Interviewer: What is the target, and where does the binder sit?

Designer: It is a DUF4240 domain-containing protein from Flavobacteriales. The site spans helices and loops, mixing many acidic side chains with aromatic and aliphatic ones and a few lysines.

Interviewer: The target sequence is: MDFLDDLFNSSTLPTERVSRMLEEDLFWQIIENSLLNANNLQDQEKALEQELEDLTAEDIIGFQLRLEFYSYSLHSPEIWCAACIMNDDTDPTHFYYFKNWIISQGQELFEKAILNPDNLADYFNEGFNEDDLYEFEDFHLIADDVFYEKFEHKIIDFVNKECFKFYTEKSPKPEFDWDDENLTNLQIICPRLFKVFIEDYSPDDDEMEDDFDDEDEFL

The starting design, a helical minibinder of 66 residues, is: GRKRREQEERRERERPTLEQIEEILQAIEDGGDKEEVREMIDELDDDDKVYRHFQFKIEILFAQLP

The predicted pose of the binder on its target:
């Protein structure tokens, strides 16, 4: 009997395809709740699963639609440059993971990045990272995994695909001469990030094998 | 050093799937035949994480083909 009650109260699939993004305030409340008691991205992922499990099917779909919209909002050459600086290079897949990270670490960090990705120089330490990599690979998959576990269907099958006509596949990668001038262009676009991650980078792990250690120990 | 080498290894493992996705997206952008593009998409592994990250975009753009 509990199975039937659960089915009717929390597990009903939408009868029409969904076009409504989750409201911004609720989306960000879910993100903030996921951060509240987390100590790392793995803790946060588990908390996100728990938050999403309590939603209706329509609201889980709406969460994914809002996430896609915010991810698209970060689809710019300037954000691509920030990824290159902070993560030591990027490509279309890992750029997606970088955008996931920006959204996942809270509304303020996201809004600062949207305004100017160079602002991340002041905010990157407030977010989680794994081994100084600012990516959240699984973030974009969590809602679909929760939806599939609950309903045995994929979110995309319940989306009104015509409501997303603004999508484009234009690459956000800047048209620099990447072989010859990428560092100069990165510095121009994101000077504060460049200073923190490239100029002021502590090479302790990589340069402990350099001249300074040998010279000091010889005496 | 290790972070750079590990990132390069990940990217090499992901490259074949990403190349397939780029071909699909290019075919959609070029206004390719809907049935032929559907077959290209169906060749992807539903459980491949790279594909899963792009699946939403691919299906949305595919639906816009005439």
């Amino acid at each position: 009997m509990d199975f039937l009650d659960d089915l009717f109260n929390s597990s009903t699939l939408p009868t029409e395809r969904v076009s409504r993004m989750l409201e911004e305030d609720l989306f960000w409340q879910i993100i903030e709740n996921s951060l509240l008691n987390a100590n790392n991205l793995q803790d946060q992922e588990k908390a996100l699963e728990q938050e999403l499990e309590d939603l209706t099917a329509e609201d889980i779909i709406g969460f994914q639609l809002r996430l896609e919209f915010y991810s698209y909002s970060l689809h710019s050459p300037e954000i691509w440059c920030a990824a290159c600086i902070m993560n030591d290079d990027t490509d279309p897949t890992h750029f997606y993971y970088f955008k996931n990270w920006i959204i996942s670490q809270g509304q303020e960090l996201f809004e600062k990045a949207i305004l100017n990705p160079d602002n991340l120089a002041d905010y990157f330490n407030e977010g989680f990272n794994e081994d100084d990599l600012y990516e959240f690979e699984d973030f974009h998959l969590i809602a679909d995994d929760v939806f599939y576990e609950k309903f045995e269907h994929k979110i995309i099958d319940f989306v009104n695909k015509e409501c997303f006509k603004f999508y484009t596949e234009k690459s956000p990668k800047p048209e620099f001469d990447w072989d010859d001038e990428n560092l100069t262009n990165l510095q121009i676009i994101c000077p504060r990030l460049f200073k923190v991650f490239i100029e002021d980078y502590s090479p302790d792990d990589d340069e402990m094998e350099d001249d300074f250690d040998d010279e000091d120990e010889f005496l | 050093g290790r972070k750079r080498r590990e990132q390069e290894e990940r990217r090499e493992r992901e490259r074949p799937t990403l190349e397939q996705i780029e071909e699909i997206l290019q075919a959609i952008e070029d206004g390719g035949d809907k049935e032929e593009v559907r077959e290209m998409i169906d060749e992807l592994d539903d459980d491949d994480k790279v594909y899963r990250h792009f699946q939403f975009k691919i299906e949305i753009l595919f639906a816009q083909l005439p």

How should I read the trials?

Designer: The structures are computed rather than measured, so every effect on binding is a prediction too. Each trial is compared with the current lead, and its swaps carry forward only if they improve on it. All swaps are in the binder.

Interviewer: What does p.Phe54Asn, in helix 3, do?

Designer: The variant is predicted to bind worse. Phe54 rests against the target's Pro92, Thr93 and Tyr96, while the small, polar asparagine finds no lasting partner. That patch probably needs a broad nonpolar face.

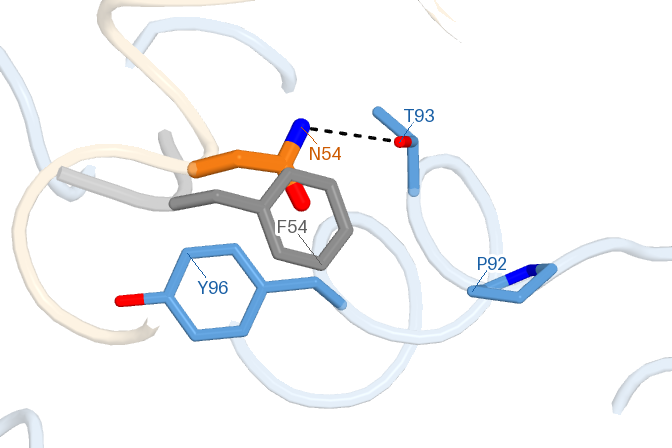
The p.Phe54Asn swap, with the old side chain gray, the new one orange, and target Pro92, Thr93 and Tyr96 blue. The close-ups each come from a single predicted structure, whose polar contacts are dashed; the text goes by what most predictions agree on, which may be fewer bonds.

Interviewer: And p.Arg11Lys in helix 1 with p.His53Glu in helix 3?

Designer: Predicted affinity decreases sharply. Lys11 keeps the salt bridge to target Asp89 but loses the hydrogen bond to its backbone and the bridge to target Asp91. Glu53 gives up histidine's contacts with target Tyr97, Glu137 and Leu141. An acid may be unwelcome so near that glutamate, though either swap could be responsible.

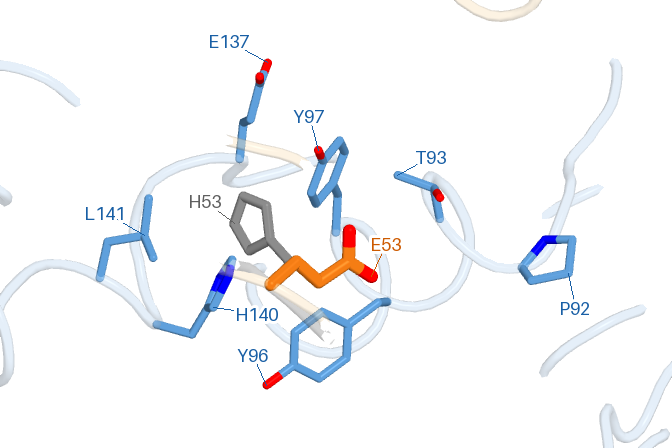
The p.His53Glu swap among target Tyr96, Tyr97, Glu137, His140 and Leu141.

Interviewer: What about reversing a charge in helix 3 with p.Arg52Glu?

Designer: It underperforms in silico. Both side chains touch target Leu141, but glutamate cannot replace arginine's salt bridge to target Asp145. Repulsion from that acidic neighborhood is a plausible cause.

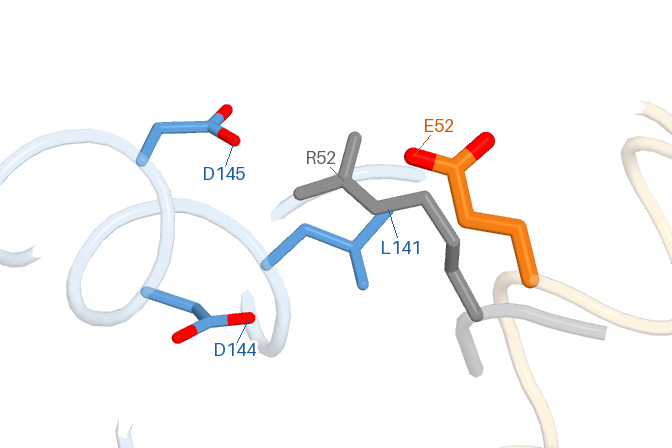
The p.Arg52Glu swap beside target Leu141, Asp144 and Asp145.

Interviewer: How do p.Phe54Leu and p.Ile60Val, both in helix 3, fare?

Designer: The pair is predicted to destabilize the complex. Leu54 holds none of the ring's contacts, Val60 keeps target Lys161 and Phe164 but loses target Tyr167, and the binder shifts position. Both replacements are hydrophobic but smaller, suggesting that size and shape matter here.

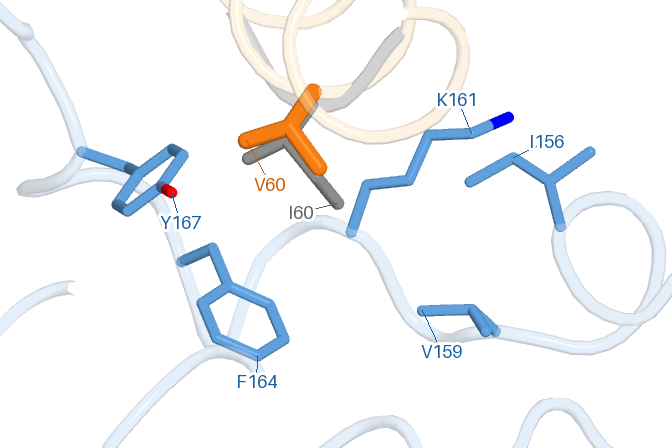
The p.Ile60Val swap with target Lys161, Phe164 and Tyr167.

Interviewer: What happens with p.Arg10Lys in helix 1?

Designer: Predicted affinity increases, and this becomes the current lead. Like arginine, lysine lies against target His94 and pairs with target Glu137. A few contacts elsewhere disappear, so the contacts don't explain the gain.

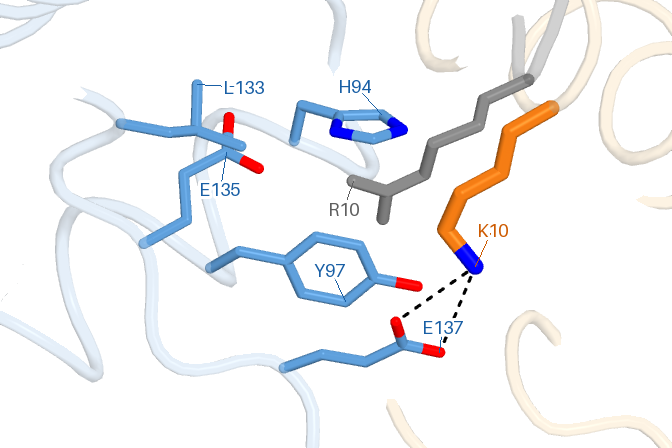
The p.Arg10Lys swap near target His94, Tyr97 and Glu137.

Interviewer: And p.Leu25Tyr in helix 1 with p.Phe56Tyr in helix 3?

Designer: This design is predicted to bind better, so both swaps join Lys10 in the current lead. Leu25 only grazes the target, whereas the larger Tyr25 lies along the target's Lys170, Ser171 and Pro172 loop. Tyr56 loses some packing, but its hydroxyl allows a hydrogen bond to target Asp144. Binder Lys57 also gains a salt bridge to target Glu68. This trial alone cannot divide the credit.

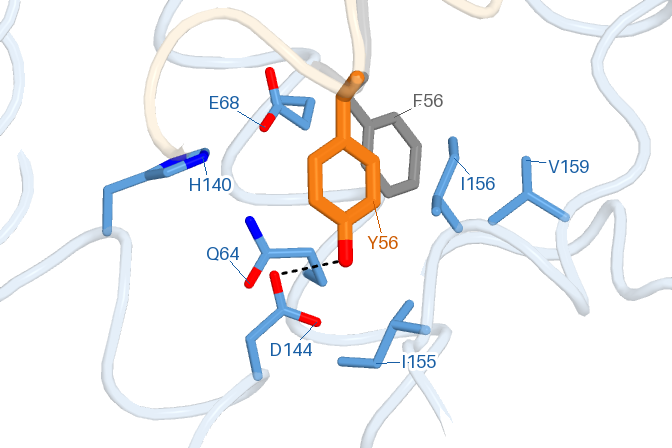
The p.Phe56Tyr swap among target Gln64, Glu68, Asp144, Ile155 and Ile156.

Interviewer: What if p.Lys10Arg now restores the arginine?

Designer: It is predicted to bind far worse. Arg10 still touches target His94 but lacks the salt bridge to target Glu137. Arginine does form that bridge in the starting design, so its loss is at most a partial explanation for the preference for lysine.

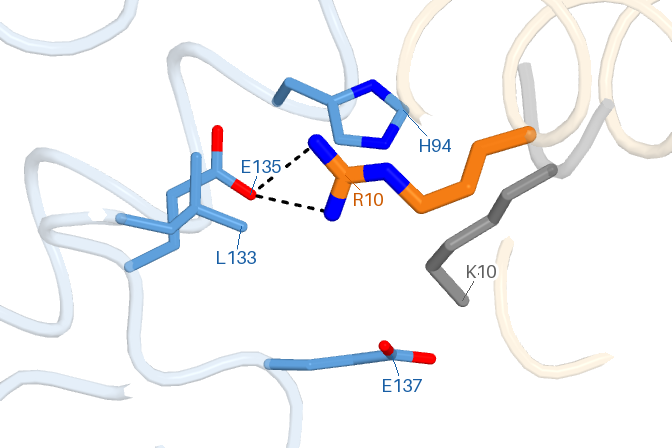
The p.Lys10Arg swap near target His94, Leu133, Glu135 and Glu137.

Interviewer: And p.Lys10Arg combined with p.Gln64His, at the end of helix 3?

Designer: That underperforms badly in silico. Arg10 keeps the bridge this time, and His64 adds a hydrogen bond to the backbone of target Glu162, but binder Tyr25 loses target Lys170 and Ser171. Since the arginine alone causes a large drop, histidine need not be at fault.

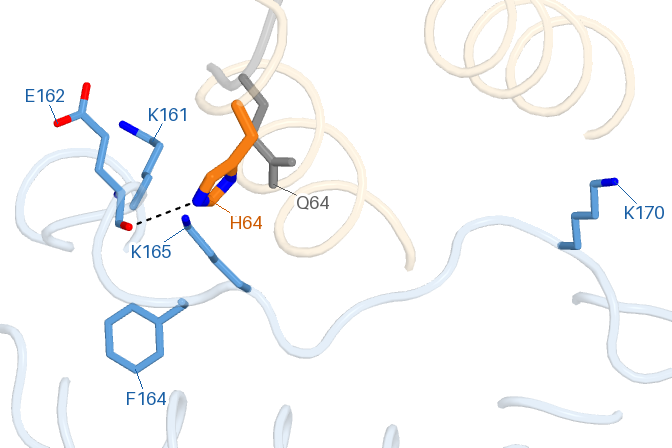
The p.Gln64His swap beside target Lys161, Glu162 and Lys165.

Interviewer: What comes of p.Lys3Glu in helix 1 with p.Glu59Arg in helix 3?

Designer: Predicted affinity decreases steeply. In the current lead, Lys3 hydrogen-bonds to the backbone of target Asp131, and Glu59 leans on target Ile156. The variant cannot be placed reliably, so its contacts are unknown. Glu3 might be repelled by the acidic loop, but neither charge reversal is tested alone.

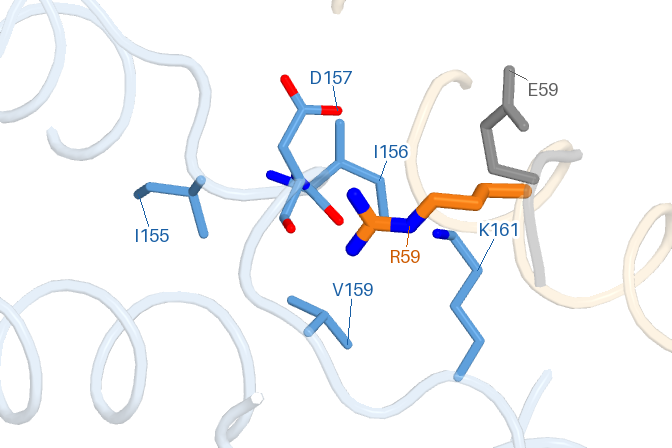
The p.Glu59Arg swap, laid onto the earlier design's pose, near target Ile156, Asp157 and Lys161.

Interviewer: How does p.Tyr56Phe do by itself?

Designer: Predicted affinity is about unchanged, and Tyr56 stays. Phenylalanine gives up the hydrogen bond to target Asp144 while picking up target Leu65, Val159 and Phe164. The hydroxyl looks dispensable, which points to Tyr25 as the likelier source of the earlier paired gain.

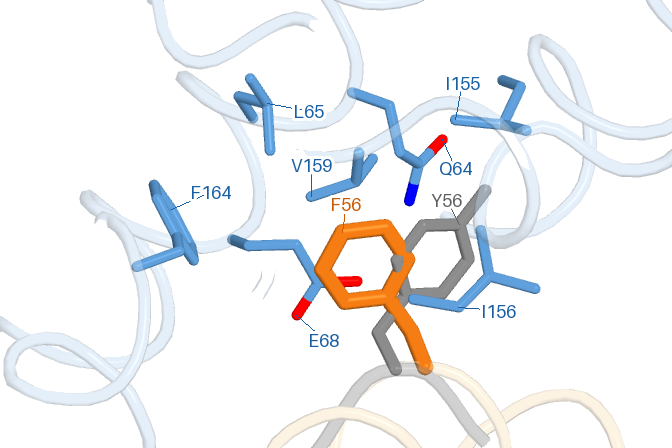
The p.Tyr56Phe swap among target Leu65, Ile156, Val159 and Phe164.

Interviewer: What about p.Glu14Asp in helix 1 with p.Arg52Ala?

Designer: Together they are predicted to destabilize the complex greatly. Asp14 loses glutamate's hydrogen bond to target His94. Ala52 has no bridge to target Asp145 and only brushes target His140 and Leu141. Both side chains may simply be too short, though their shares are unclear.

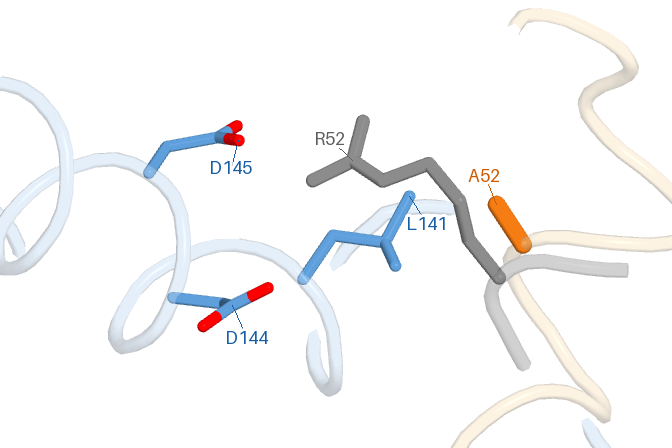
The p.Arg52Ala swap facing target Leu141, Asp144 and Asp145.

Interviewer: And p.Arg52Gln with p.Tyr56Phe?

Designer: They perform about level with the current lead in silico and are not kept. Gln52 loses the salt bridge and scarcely reaches target Leu141, while Phe56 retains tyrosine's packing. So the bridge seems not to be essential. New hydrogen bonds from binder His53 to target Tyr97 and His140 may compensate.

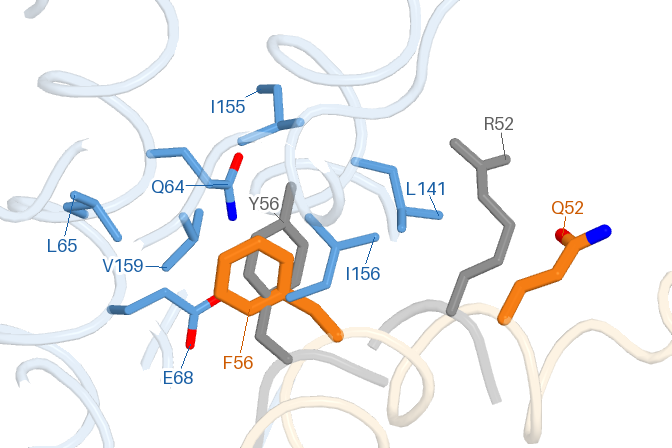
The p.Tyr56Phe and p.Arg52Gln swaps with target Glu68, Leu141, Ile155 and Ile156.

Interviewer: What do p.Glu14Arg and p.Arg52Lys do together?

Designer: The variant is predicted to bind much worse, with no dependable binding arrangement to inspect. Lys52 preserves the charge that pairs with target Asp145, whereas Arg14 puts a bulky cation in place of the glutamate bonded to target His94. That makes Arg14 the more natural suspect, but only by inference.

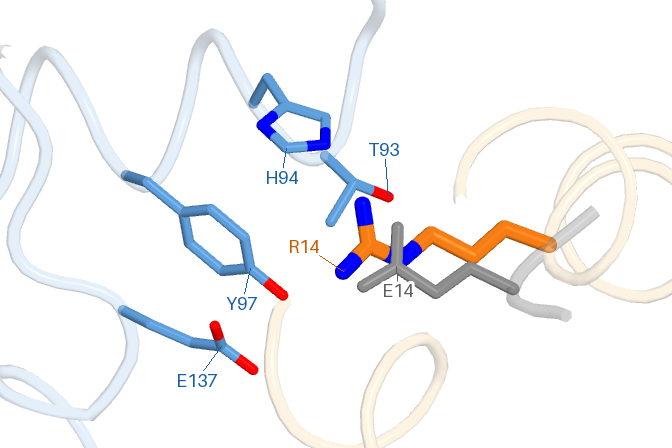
The p.Glu14Arg swap near target Thr93, His94, Tyr97 and Glu137.

Interviewer: How about p.Val50Phe in helix 3?

Designer: It underperforms by a wide margin in silico. Either residue touches target Thr93, but with phenylalanine, binder Arg11 loses its bridge to target Asp89, binder Glu14 its hydrogen bond to target His94, and binder Phe54 its contact with target Pro92. The ring probably takes up too much room and disturbs its neighbors.

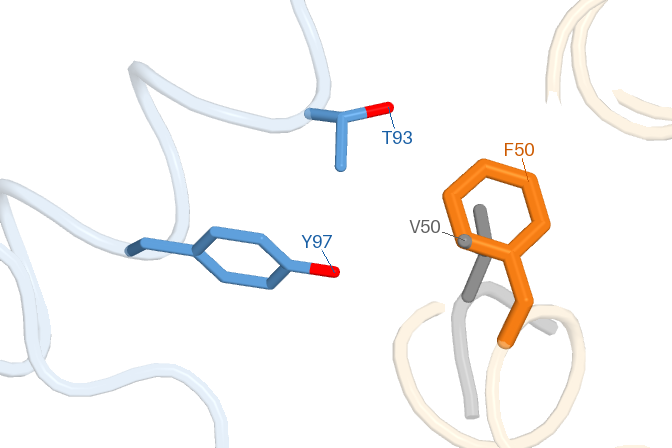
The p.Val50Phe swap beside target Thr93 and Tyr97.

Interviewer: And p.Tyr25Phe with p.Lys57Arg, the latter in helix 3?

Designer: Predicted binding is much the same, so the current lead stands. Phe25 covers the same target loop, suggesting that the ring matters more than the hydroxyl. Arg57 keeps the bridges to target Glu68 and Glu169 and adds a hydrogen bond to target Ser71, but approaches the like charge of target Lys99.

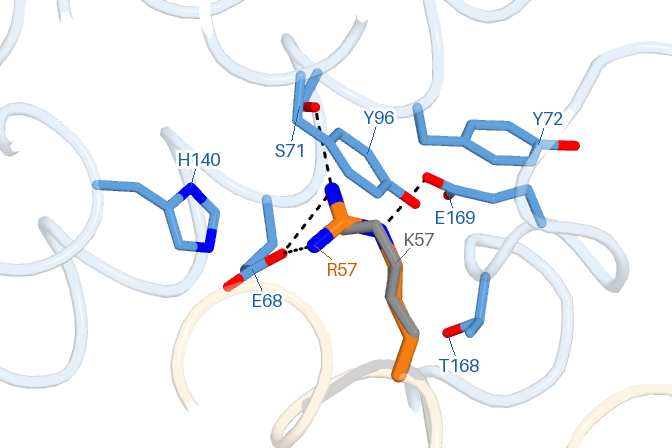
The p.Lys57Arg swap among target Glu68, Ser71, Tyr96 and Glu169.

Interviewer: What does p.Arg52Tyr do?

Designer: Predicted affinity decreases greatly. Arginine reaches target Leu141 and Asp145, but the tyrosine variant's placement is too uncertain to assign contacts. Because neutral glutamine is tolerated alongside Phe56, the rigid, bulky ring may matter more than the missing charge.

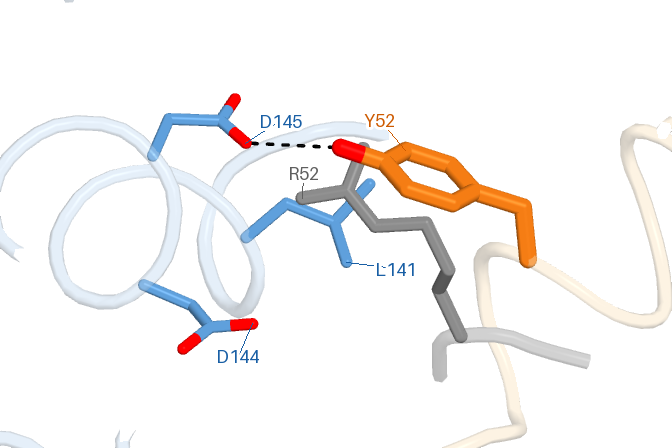
The p.Arg52Tyr swap with target Leu141, Asp144 and Asp145.

Interviewer: What about p.Val50Asp with p.Phe54Asn?

Designer: These are predicted to destabilize the complex severely. Asp50 loses valine's hold on target Thr93, Asn54 loses the ring's contacts with target Pro92, Thr93, Tyr96 and Pro172, and the binder moves. This fits the result for Asn54 alone: small polar groups seem poorly suited to this patch.

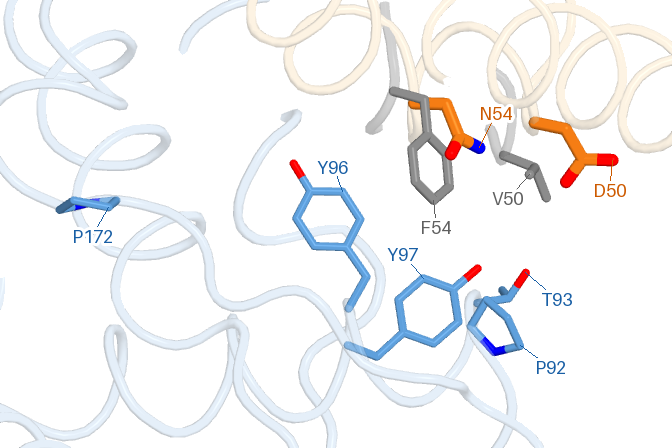
The p.Phe54Asn and p.Val50Asp swaps near target Pro92, Thr93, Tyr96 and Pro172.

Interviewer: And p.Gln64Glu?

Designer: It is predicted to bind about equally well and is not carried forward. Binder Gln64 touches target Lys165, while glutamate loses that contact and sits near the like-charged target Glu162. This end of the helix appears fairly tolerant.

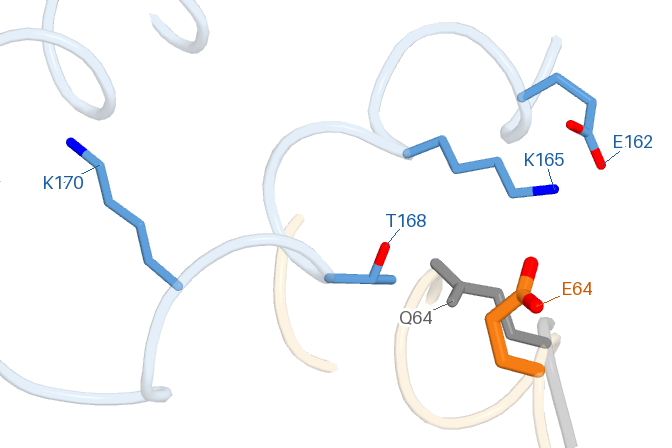
The p.Gln64Glu swap beside target Glu162, Lys165, Thr168 and Lys170.

Interviewer: Which design comes out best overall?

Designer: The one carrying p.Arg10Lys, p.Leu25Tyr and p.Phe56Tyr. It is predicted to bind better than the starting design, and its interface is modeled with confidence. Its sequence is: GRKRREQEEKRERERPTLEQIEEIYQAIEDGGDKEEVREMIDELDDDDKVYRHFQYKIEILFAQLP

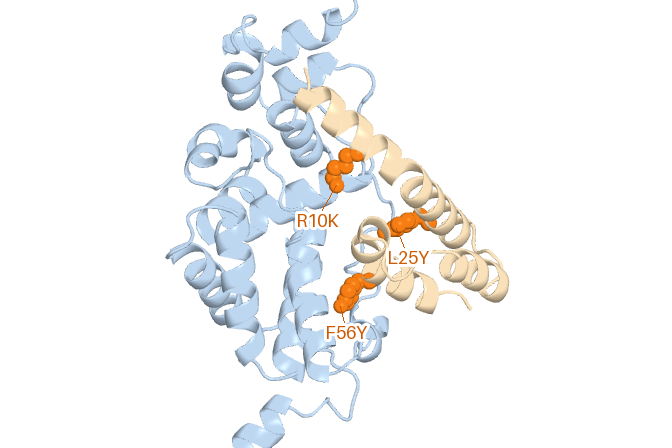
The whole final complex, with the target pale blue, the binder pale orange and the side chains that differ from the start as orange spheres.

Interviewer: So what does this target want from a binder?

Designer: The predictions favor a closely fitted helix 3. That means phenylalanine at binder position 54 against target Pro92, Thr93 and Tyr96, a compact valine at 50, and either tyrosine or phenylalanine at 56. Binder His53 and Ile60 also pack well, though they are changed only in paired swaps. In helix 1, an aromatic ring at 25 extends the interface onto the loop around target Pro172.

Around that core, they favor positive side chains facing the target's acids: lysine rather than arginine at binder position 10, either one at 57, and arginine at 52, where glutamine may also serve. Binder Lys3, Arg11, Glu14 and Glu59 look worth keeping, again on paired evidence only.

They disfavor smaller side chains at 54, a bulky ring at 50, and glutamate or tyrosine at 52. Every trial that introduces an acid at 50, 52 or 53 also lowers predicted affinity, so negative charge is best kept away from those positions.